Editing a two-helix minibinder against a DUF3801 protein

The target is a DUF3801 domain-containing protein from Actinomycetota, and its sequence is: MASDYGDEAGSKMIDDFMRFAERMGERAMYTRAAQMQKAFQNATRSAQEIAGVGSDEHEQPEWAKLDMQEFQGIGDYDGIKGIIEDRLAAHGVSSAWFPDPETGKEYLLFRIADAKEVWQSFAELARETDDACAKAAEKIREQHEKEPSRDRDDRTLDERAEDAREASAALEAERSTTKALSKEPRFQEMRAK

The starting design is a 63-residue minibinder: MTKKELLKELDRRGRALSRLMKLRKKNAPEYSDETAEEFAEFIAKEKKEFKEFAAEVFAEIAK

The two are predicted to dock like this:
Amino acid sequence: MASDYGDEAGSKMIDDFMRFAERMGERAMYTRAAQMQKAFQNATRSAQEIAGVGSDEHEQPEWAKLDMQEFQGIGDYDGIKGIIEDRLAAHGVSSAWFPDPETGKEYLLFRIADAKEVWQSFAELARETDDACAKAAEKIREQHEKEPSRDRDDRTLDERAEDAREASAALEAERSTTKALSKEPRFQEMRAK
Amino acid sequence: MTKKELLKELDRRGRALSRLMKLRKKNAPEYSDETAEEFAEFIAKEKKEFKEFAAEVFAEIAK
Repeated sequence: MASDYGDEAGSKMIDDFMRFAERMGERAMYTRAAQMQKAFQNATRSAQEIAGVGSDEHEQPEWAKLDMQEFQGIGDYDGIKGIIEDRLAAHGVSSAWFPDPETGKEYLLFRIADAKEVWQSFAELARETDDACAKAAEKIREQHEKEPSRDRDDRTLDERAEDAREASAALEAERSTTKALSKEPRFQEMRAK
Repeated sequence: MTKKELLKELDRRGRALSRLMKLRKKNAPEYSDETAEEFAEFIAKEKKEFKEFAAEVFAEIAK
């Protein structure tokens, strides 16, 4: 389980596009971005319909299932799930994935009471998709300009960027793991040093 | 547990996790990098456990 320095969901989307483009190419990245934008827009509408039906004054622990079929057809669906989870977490939405083994369909589970935050999350992602993809393309171009294509050492720049991220993550993971094993209630004192 | 009891427990856990995530967001600007990483890892663990429980609940309800 990677627990790195991920910024907010927007930066996670940029990193996701960069990793996808490195494996599948920029043309595939642009196709995927268009598919994601449409899927986020459709998910926004679906969540808005759920919010419109919303729980009434009766107190019920009601859960919604949002169909993920459109996302499941997009390349690197697991990466998209991570983007959605991070954005939902930023809005304080508890969510889960429910795979139906008989059909292969997967659903996003969330409390109906959170439906507004869910559609806001999808709307934000829909609006951010094109910019994140463009920024990923820009970063890929910058990496290419720093590596002379004919004279580049194999994987030197990619290895340096990956090494820096891994080193930083390893240091923070080591420190966090040590403190996470503590039984002290540090969360009562959630403040900067 | 009955289906109703399972859904109530899932709701309880969901509300608790939501409060934890909101607390992190509220206090994040004041966290040191070390504290932010620890909190993020704690929440990641709690999210994983919540997701596993939710999957079990909804699988049971679907029977």

The site spans a few of the target's strands, the loop from Gly92 to Ser95, and the helix carrying Glu85, Ala89 and Ala90. The binder's first helix runs along that loop, hydrogen bonding to the target's Gly92 and Ser94, while binder Asp11 forms a salt bridge with target Arg111. From the second helix, the binder's Phe50 and Phe58 rest against target Trp63, and its Lys51 pairs with target Glu85.

All structures and effects on binding here are computed, and none is measured. Each round edits the best design so far, called the parent sequence, and is compared with it.

Round 1. Relative to the starting design, would E38D be expected to raise or lower binding? Prediction: lower it, most likely.

Binder position 38, in the second helix, has no stable contact with the target as either glutamate or aspartate. The edit keeps the charge and shortens the side chain by one carbon. The modelled binder shifts on the target, but the contacts do not account for the loss. The edit is dropped.

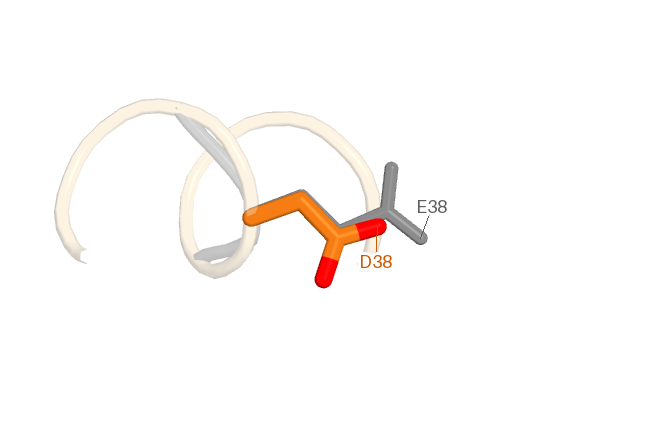
E38D with the old binder laid onto the new pose, the old side chain in gray and the new one in orange; target residues, blue in these close-ups, are too distant to be drawn here. The close-ups each come from a single predicted structure, whose polar contacts are dashed; some don't hold up in repeat predictions, and the text doesn't count them.

Round 2. Do L17A and E37K together weaken the interaction between binder and target? Prediction: yes, severely.

In the parent sequence, Leu17 of the first helix lies against target Ser94, while Glu37 of the second helix has no lasting partner on the target. The variant cannot be placed on the target with confidence. Trimming leucine to alanine may leave a gap over the loop, but the charge reversal at 37 comes with it, so neither edit can be blamed alone. Both are discarded.

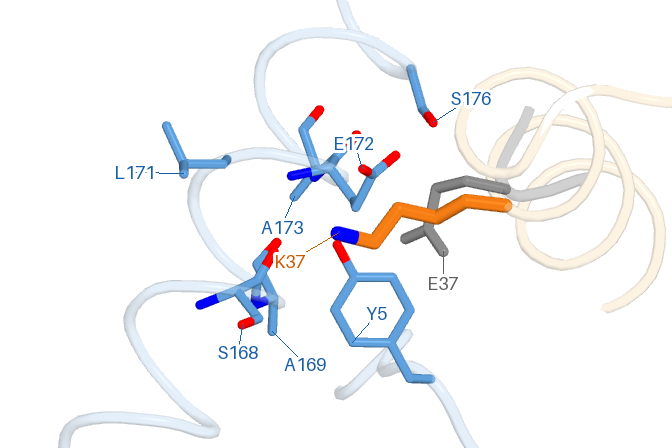
E37K with the variant laid onto the earlier design's pose, near target residues including Tyr5, Ala169, Glu172 and Ala173.

Round 3. Does the K51H variant hold onto the target as well as before? Prediction: no, it holds on far less well.

Binder Lys51 does two jobs from the second helix: it forms a salt bridge with target Glu85 and leans on target Ala96. With histidine there, no reliable complex emerges. Histidine is shorter and mostly uncharged at neutral pH, so it probably lacks both the reach and the charge to pair with the glutamate. Lysine stays.

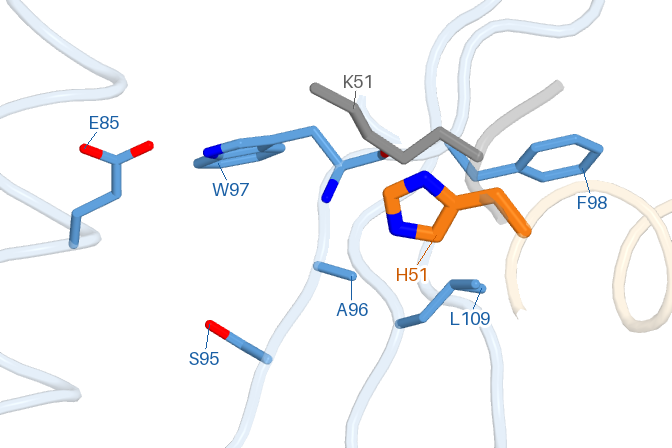
K51H among target Glu85, Ser95, Ala96, Trp97, Phe98 and Leu109.

Round 4. Say we put M21Y into the binder. Gain, loss, or no real change in binding? Prediction: a large gain.

Binder Met21, in the first helix, covers the target's Ala89, Gly92 and Val93, where a helix gives way to the loop. Tyrosine covers the same residues. Small side chains and exposed backbone plausibly suit a broad, rigid ring better than a flexible methionine.

The binder also settles into a shifted position, where its Lys47 gains a salt bridge with target Glu85 and its Asp11 comes close to the like-charged target Glu62. Some of the predicted gain may therefore arise away from the ring itself. The M21Y variant becomes the parent sequence.

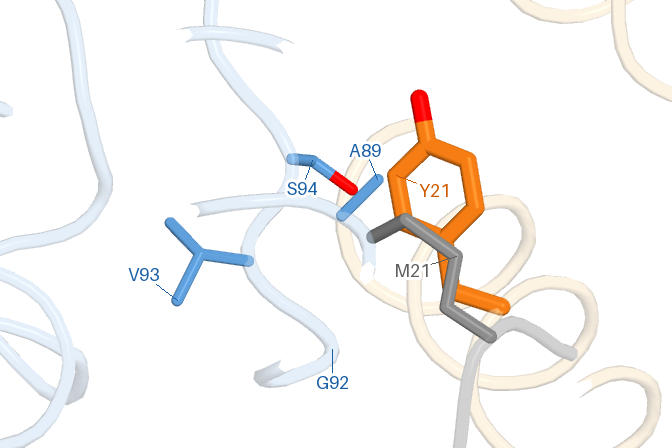
M21Y beside target Ala89, Gly92, Val93 and Ser94.

Round 5. Would L10Y with R24W be expected to raise or lower binding relative to the new parent sequence? Prediction: lower it sharply.

Both positions are in the binder's first helix. Leu10 nestles against target Trp63, and Arg24 only grazes target Ala89. With two aromatic rings in their place, the binder has no convincing position on the target. The tyrosine may crowd Trp63, or the tryptophan may fit poorly at the rim, and this pairing cannot separate the two. Neither edit is kept.

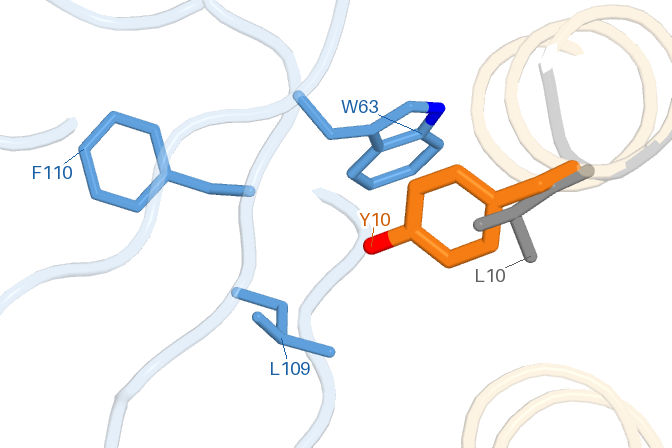
L10Y with the variant laid onto the earlier design's pose, beside target Trp63, Leu109 and Phe110.

Round 6. Does F50W weaken the interaction? Prediction: yes, greatly.

Binder Phe50 reaches from the second helix to the target's Trp63, Ser94 and Ser95, in the middle of the site. Tryptophan is also aromatic, yet the variant yields no dependable bound structure. The likely reason is that a space that fits a single ring cannot take the larger double ring. Phenylalanine remains.

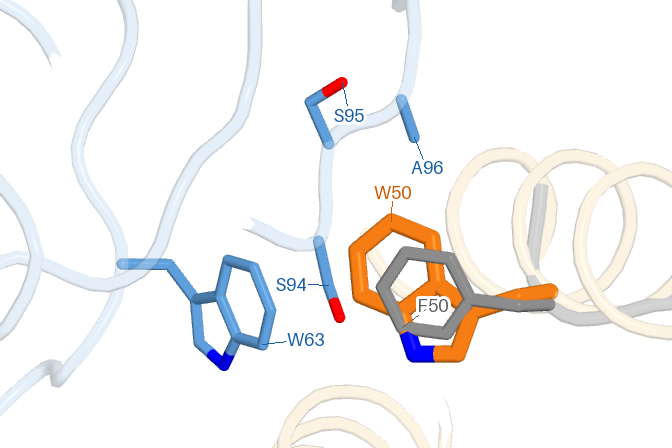
F50W with the variant laid onto the earlier design's pose, among target Trp63, Ser94, Ser95 and Ala96.

Round 7. Does a variant carrying D11I and A54N hold on as well as the parent sequence? Prediction: no, much less well.

Binder Asp11, in the first helix, forms a salt bridge with target Arg111, though it also lies near target Glu62. Isoleucine would remove the attraction along with any repulsion. Binder Ala54, in the second helix, just brushes the target's Ala96 and Leu109, where asparagine would bring a larger, polar group to a nonpolar surface. Either change could explain why the variant's placement is uncertain, and both are set aside.

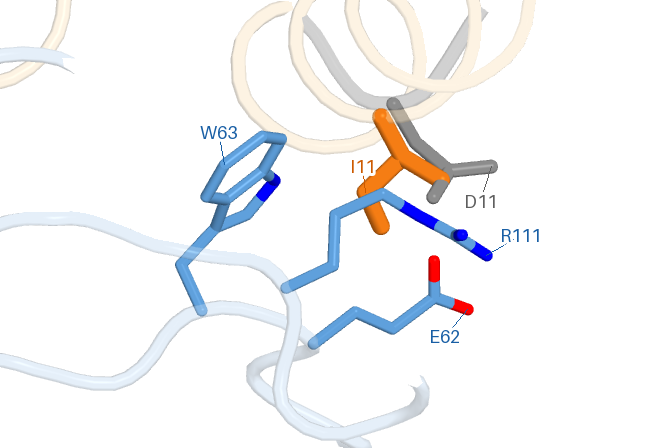
D11I with the variant laid onto the earlier design's pose, near target Glu62, Trp63 and Arg111.

Round 8. Say we make K26D and E30Y together. Gain, loss, or no real change? Prediction: a loss.

These positions lie toward the end of the binder's first helix, and neither holds a contact with the target before or after. Even so, the binder moves. Its Ser18 gains a hydrogen bond to target Ser94, while its Lys25 loses one to the backbone of target Ala90. Losing that anchor may contribute, though the effect is indirect and cannot be assigned to either edit. The parent sequence is unchanged.

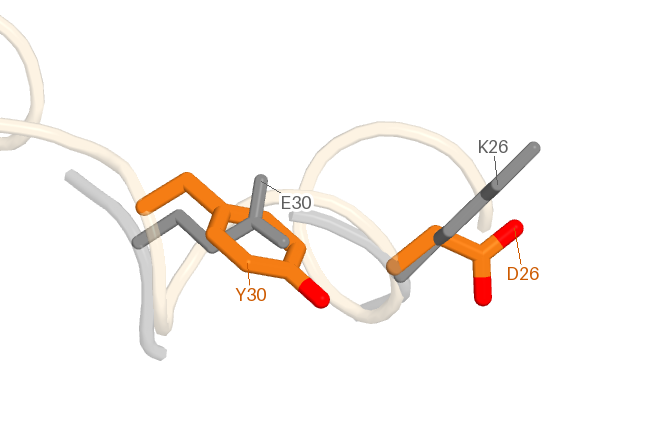
E30Y and K26D with the old binder laid onto the new pose, with no target residue near enough to draw.

Round 9. Would L17Q be expected to raise or lower binding? Prediction: lower it, and by a lot.

This time binder Leu17 changes alone. Glutamine is roughly as large as leucine but ends in a polar amide, and the variant cannot be docked with any certainty. Although its neighbor on the target, Ser94, is polar, the position seems to need a nonpolar side chain to cover the loop. The edit is not carried forward.

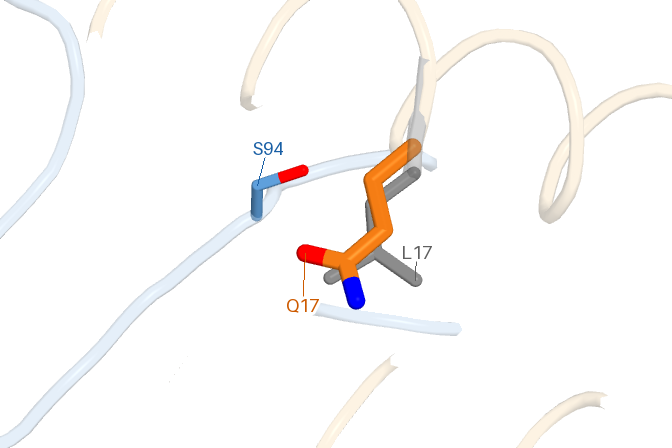
L17Q with the variant laid onto the earlier design's pose, next to target Ser94.

Round 10. Does A54M weaken the interaction? Prediction: yes, severely.

The light touch of binder Ala54 on the target's Ala96 and Leu109 could suggest room for more, but methionine leaves the binder without a reliable position. Its nonpolar chemistry matches that surface, so size is the more likely problem. Crowding would also fit the earlier variant with asparagine here, although that one carried a second edit. Alanine stays.

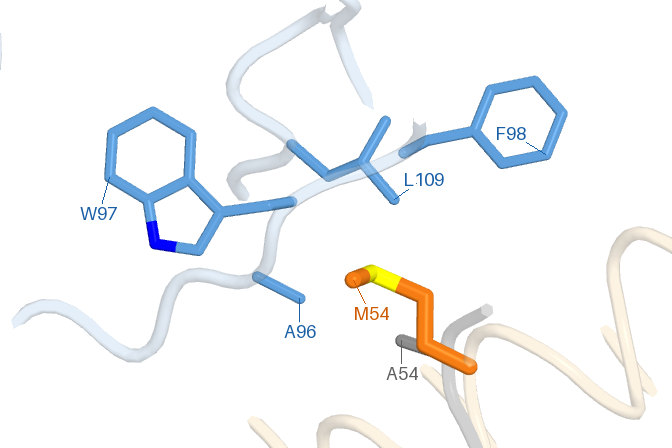
A54M with the variant laid onto the earlier design's pose, facing target Ala96, Trp97, Phe98 and Leu109.

Round 11. Does the L17S variant hold onto the target as well as before? Prediction: no, far less well.

Serine gives up both the bulk and the hydrophobicity that binder Leu17 sets against target Ser94, and again no trustworthy complex appears. Alanine (in a double edit), glutamine and serine all take away leucine's branched hydrocarbon end. That group probably matters, whether by shielding the hydrogen bonds along the target's loop or by supporting the binder's own fold. Leucine is retained.

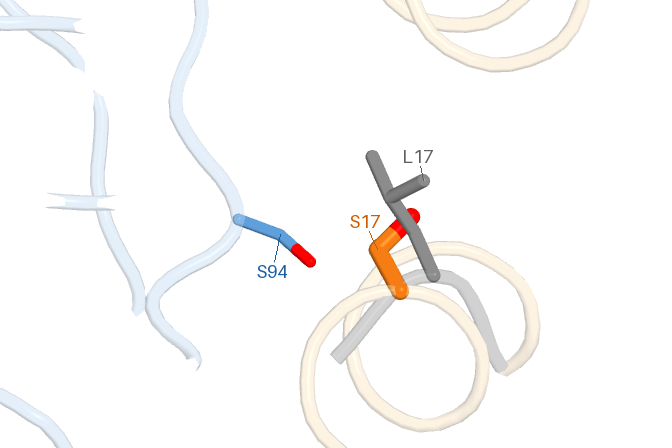
L17S with the variant laid onto the earlier design's pose, next to target Ser94.

Round 12. Say we introduce G14A and K47R. Gain, loss, or no real change? Prediction: a gain.

Binder Gly14, in the first helix, makes a backbone hydrogen bond to target Ser94. Alanine keeps that bond, and its methyl group adds packing against the target's Trp63 and Arg111. Alanine also generally favors a helix more than glycine does.

In the second helix, binder Lys47 pairs with target Glu85, whereas arginine, with its broad charged tip, bridges to both Glu85 and Asp86. The binder's position adjusts as well. Each edit adds plausible contacts, so the credit goes to the pair, and both join Tyr21 in the parent sequence.

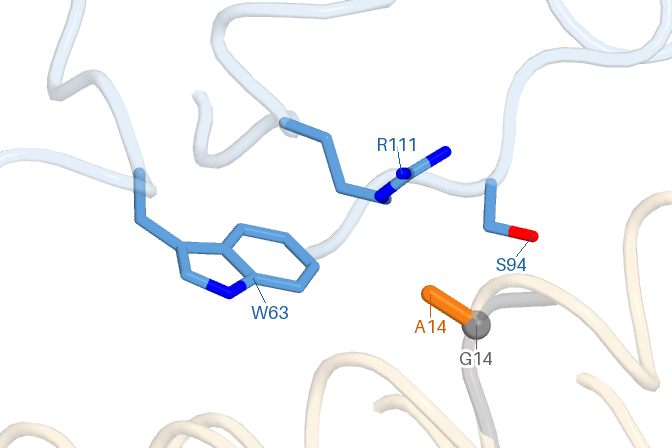
G14A with the old binder laid onto the new pose, beside target Trp63, Ser94 and Arg111.

Round 13. Relative to this parent sequence, would E38Q be expected to raise or lower binding? Prediction: neither; it would likely stay about the same.

Glutamine removes the charge at binder position 38 and, like glutamate, finds no regular partner on the target. The binder shifts and its Arg47 loses the salt bridge to target Glu85, which suggests that this particular pairing is dispensable here. The edit is not adopted.

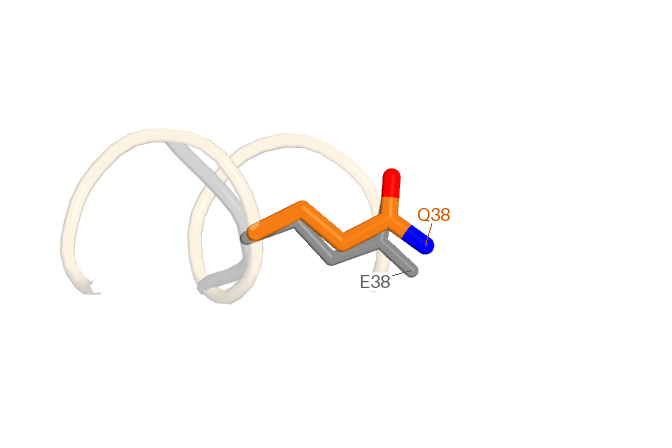
E38Q with the old binder laid onto the new pose, with no target residue in drawing range.

Round 14. Does E49K weaken the interaction? Prediction: no, it is essentially unaffected.

Binder position 49 is next to Phe50 in the second helix, but it does not engage the target with either charge, which probably explains why the reversal is tolerated. As the binder repositions, its Phe58 loses a contact with target Lys65 at no evident cost. The parent sequence keeps Glu49.

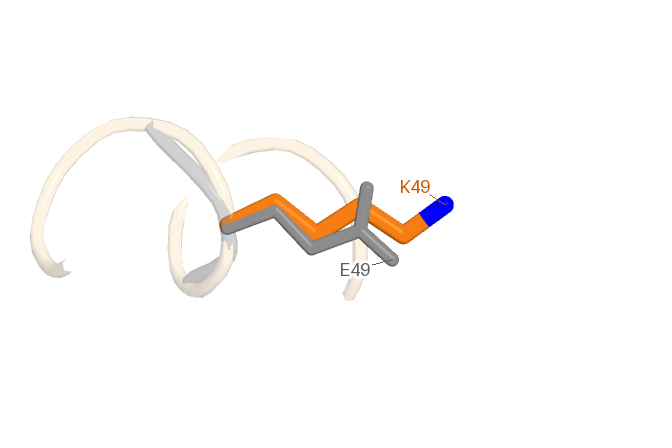
E49K with the old binder laid onto the new pose, with no target residue close enough to show.

Round 15. Does a variant with E37A and E38D hold on as well as before? Prediction: yes, about as well.

Neither of these second-helix binder positions makes a persistent contact with the target, before or after, though the binder's placement changes. E38D alone lowered predicted binding in round 1. The difference could come from the newer parent sequence or from the accompanying E37A, and the contacts do not say which. Neither edit is taken up.

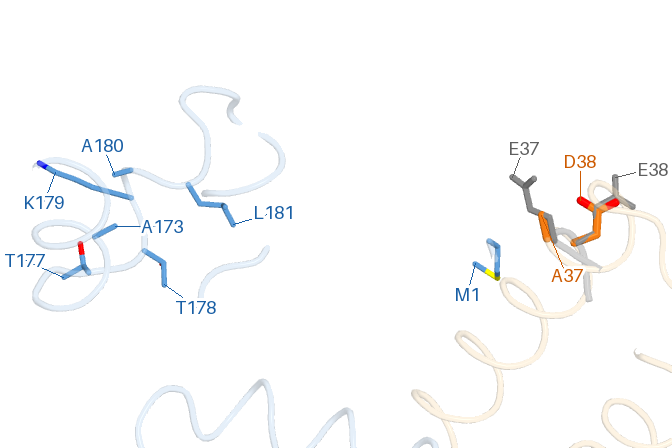
E38D and E37A, with target residues including Met1, Ala173, Thr177, Lys179 and Leu181.

Round 16. Say we make N27K. Gain, loss, or no real change? Prediction: no real change.

Binder Asn27, late in the first helix, has no settled contact with the target, and the longer, positively charged lysine makes none either. The binder shifts, but the new charge apparently has nothing to pair with. Asparagine stays.

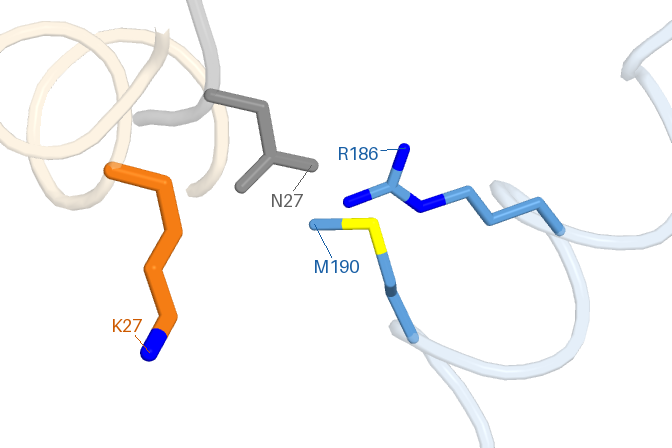
N27K near target Arg186 and Met190.

The best design overall is the one from round 12, which carries G14A, M21Y and K47R. Its interface is modelled with confidence, and it is predicted to bind far better than the starting design. Its sequence is: MTKKELLKELDRRARALSRLYKLRKKNAPEYSDETAEEFAEFIAKERKEFKEFAAEVFAEIAK

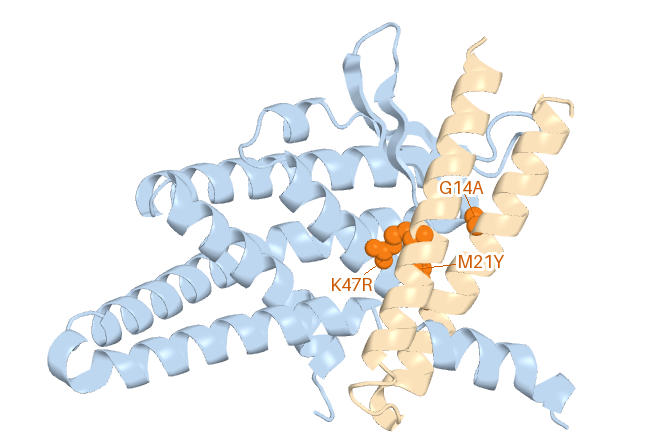
The whole final complex, with the target in pale blue, the binder in pale orange, and the side chains that differ from the start as orange spheres.

For this target, the predictions favor a helix fitted closely along the loop from Gly92 to Ser95. On the binder, that means a small residue at 14 and a serine at 18 to hydrogen bond with the loop, leucine at 17 over target Ser94, and tyrosine at 21 over the target's Ala89, Gly92 and Val93. Tyr21 is the one edit predicted to bring a large gain by itself. In the final model, the binder's Leu10, Ala14, Phe50 and Phe58 gather around target Trp63, while its Leu20 and Phe42 meet target Phe187.

Around this core, the predictions favor complementary charges. Long, positive side chains at binder positions 47 and 51 face the target's acidic Glu85 and Asp86 patch. Binder Asp11 pairs with target Arg111, and binder Lys25 reaches the backbone of target Ala90, though neither is tested alone.

The predictions weigh against extra bulk at binder positions 50 and 54, polar replacements for Leu17, and histidine in place of Lys51. Edits at positions that do not touch the target bring no predicted gain in these rounds, and some come with a loss.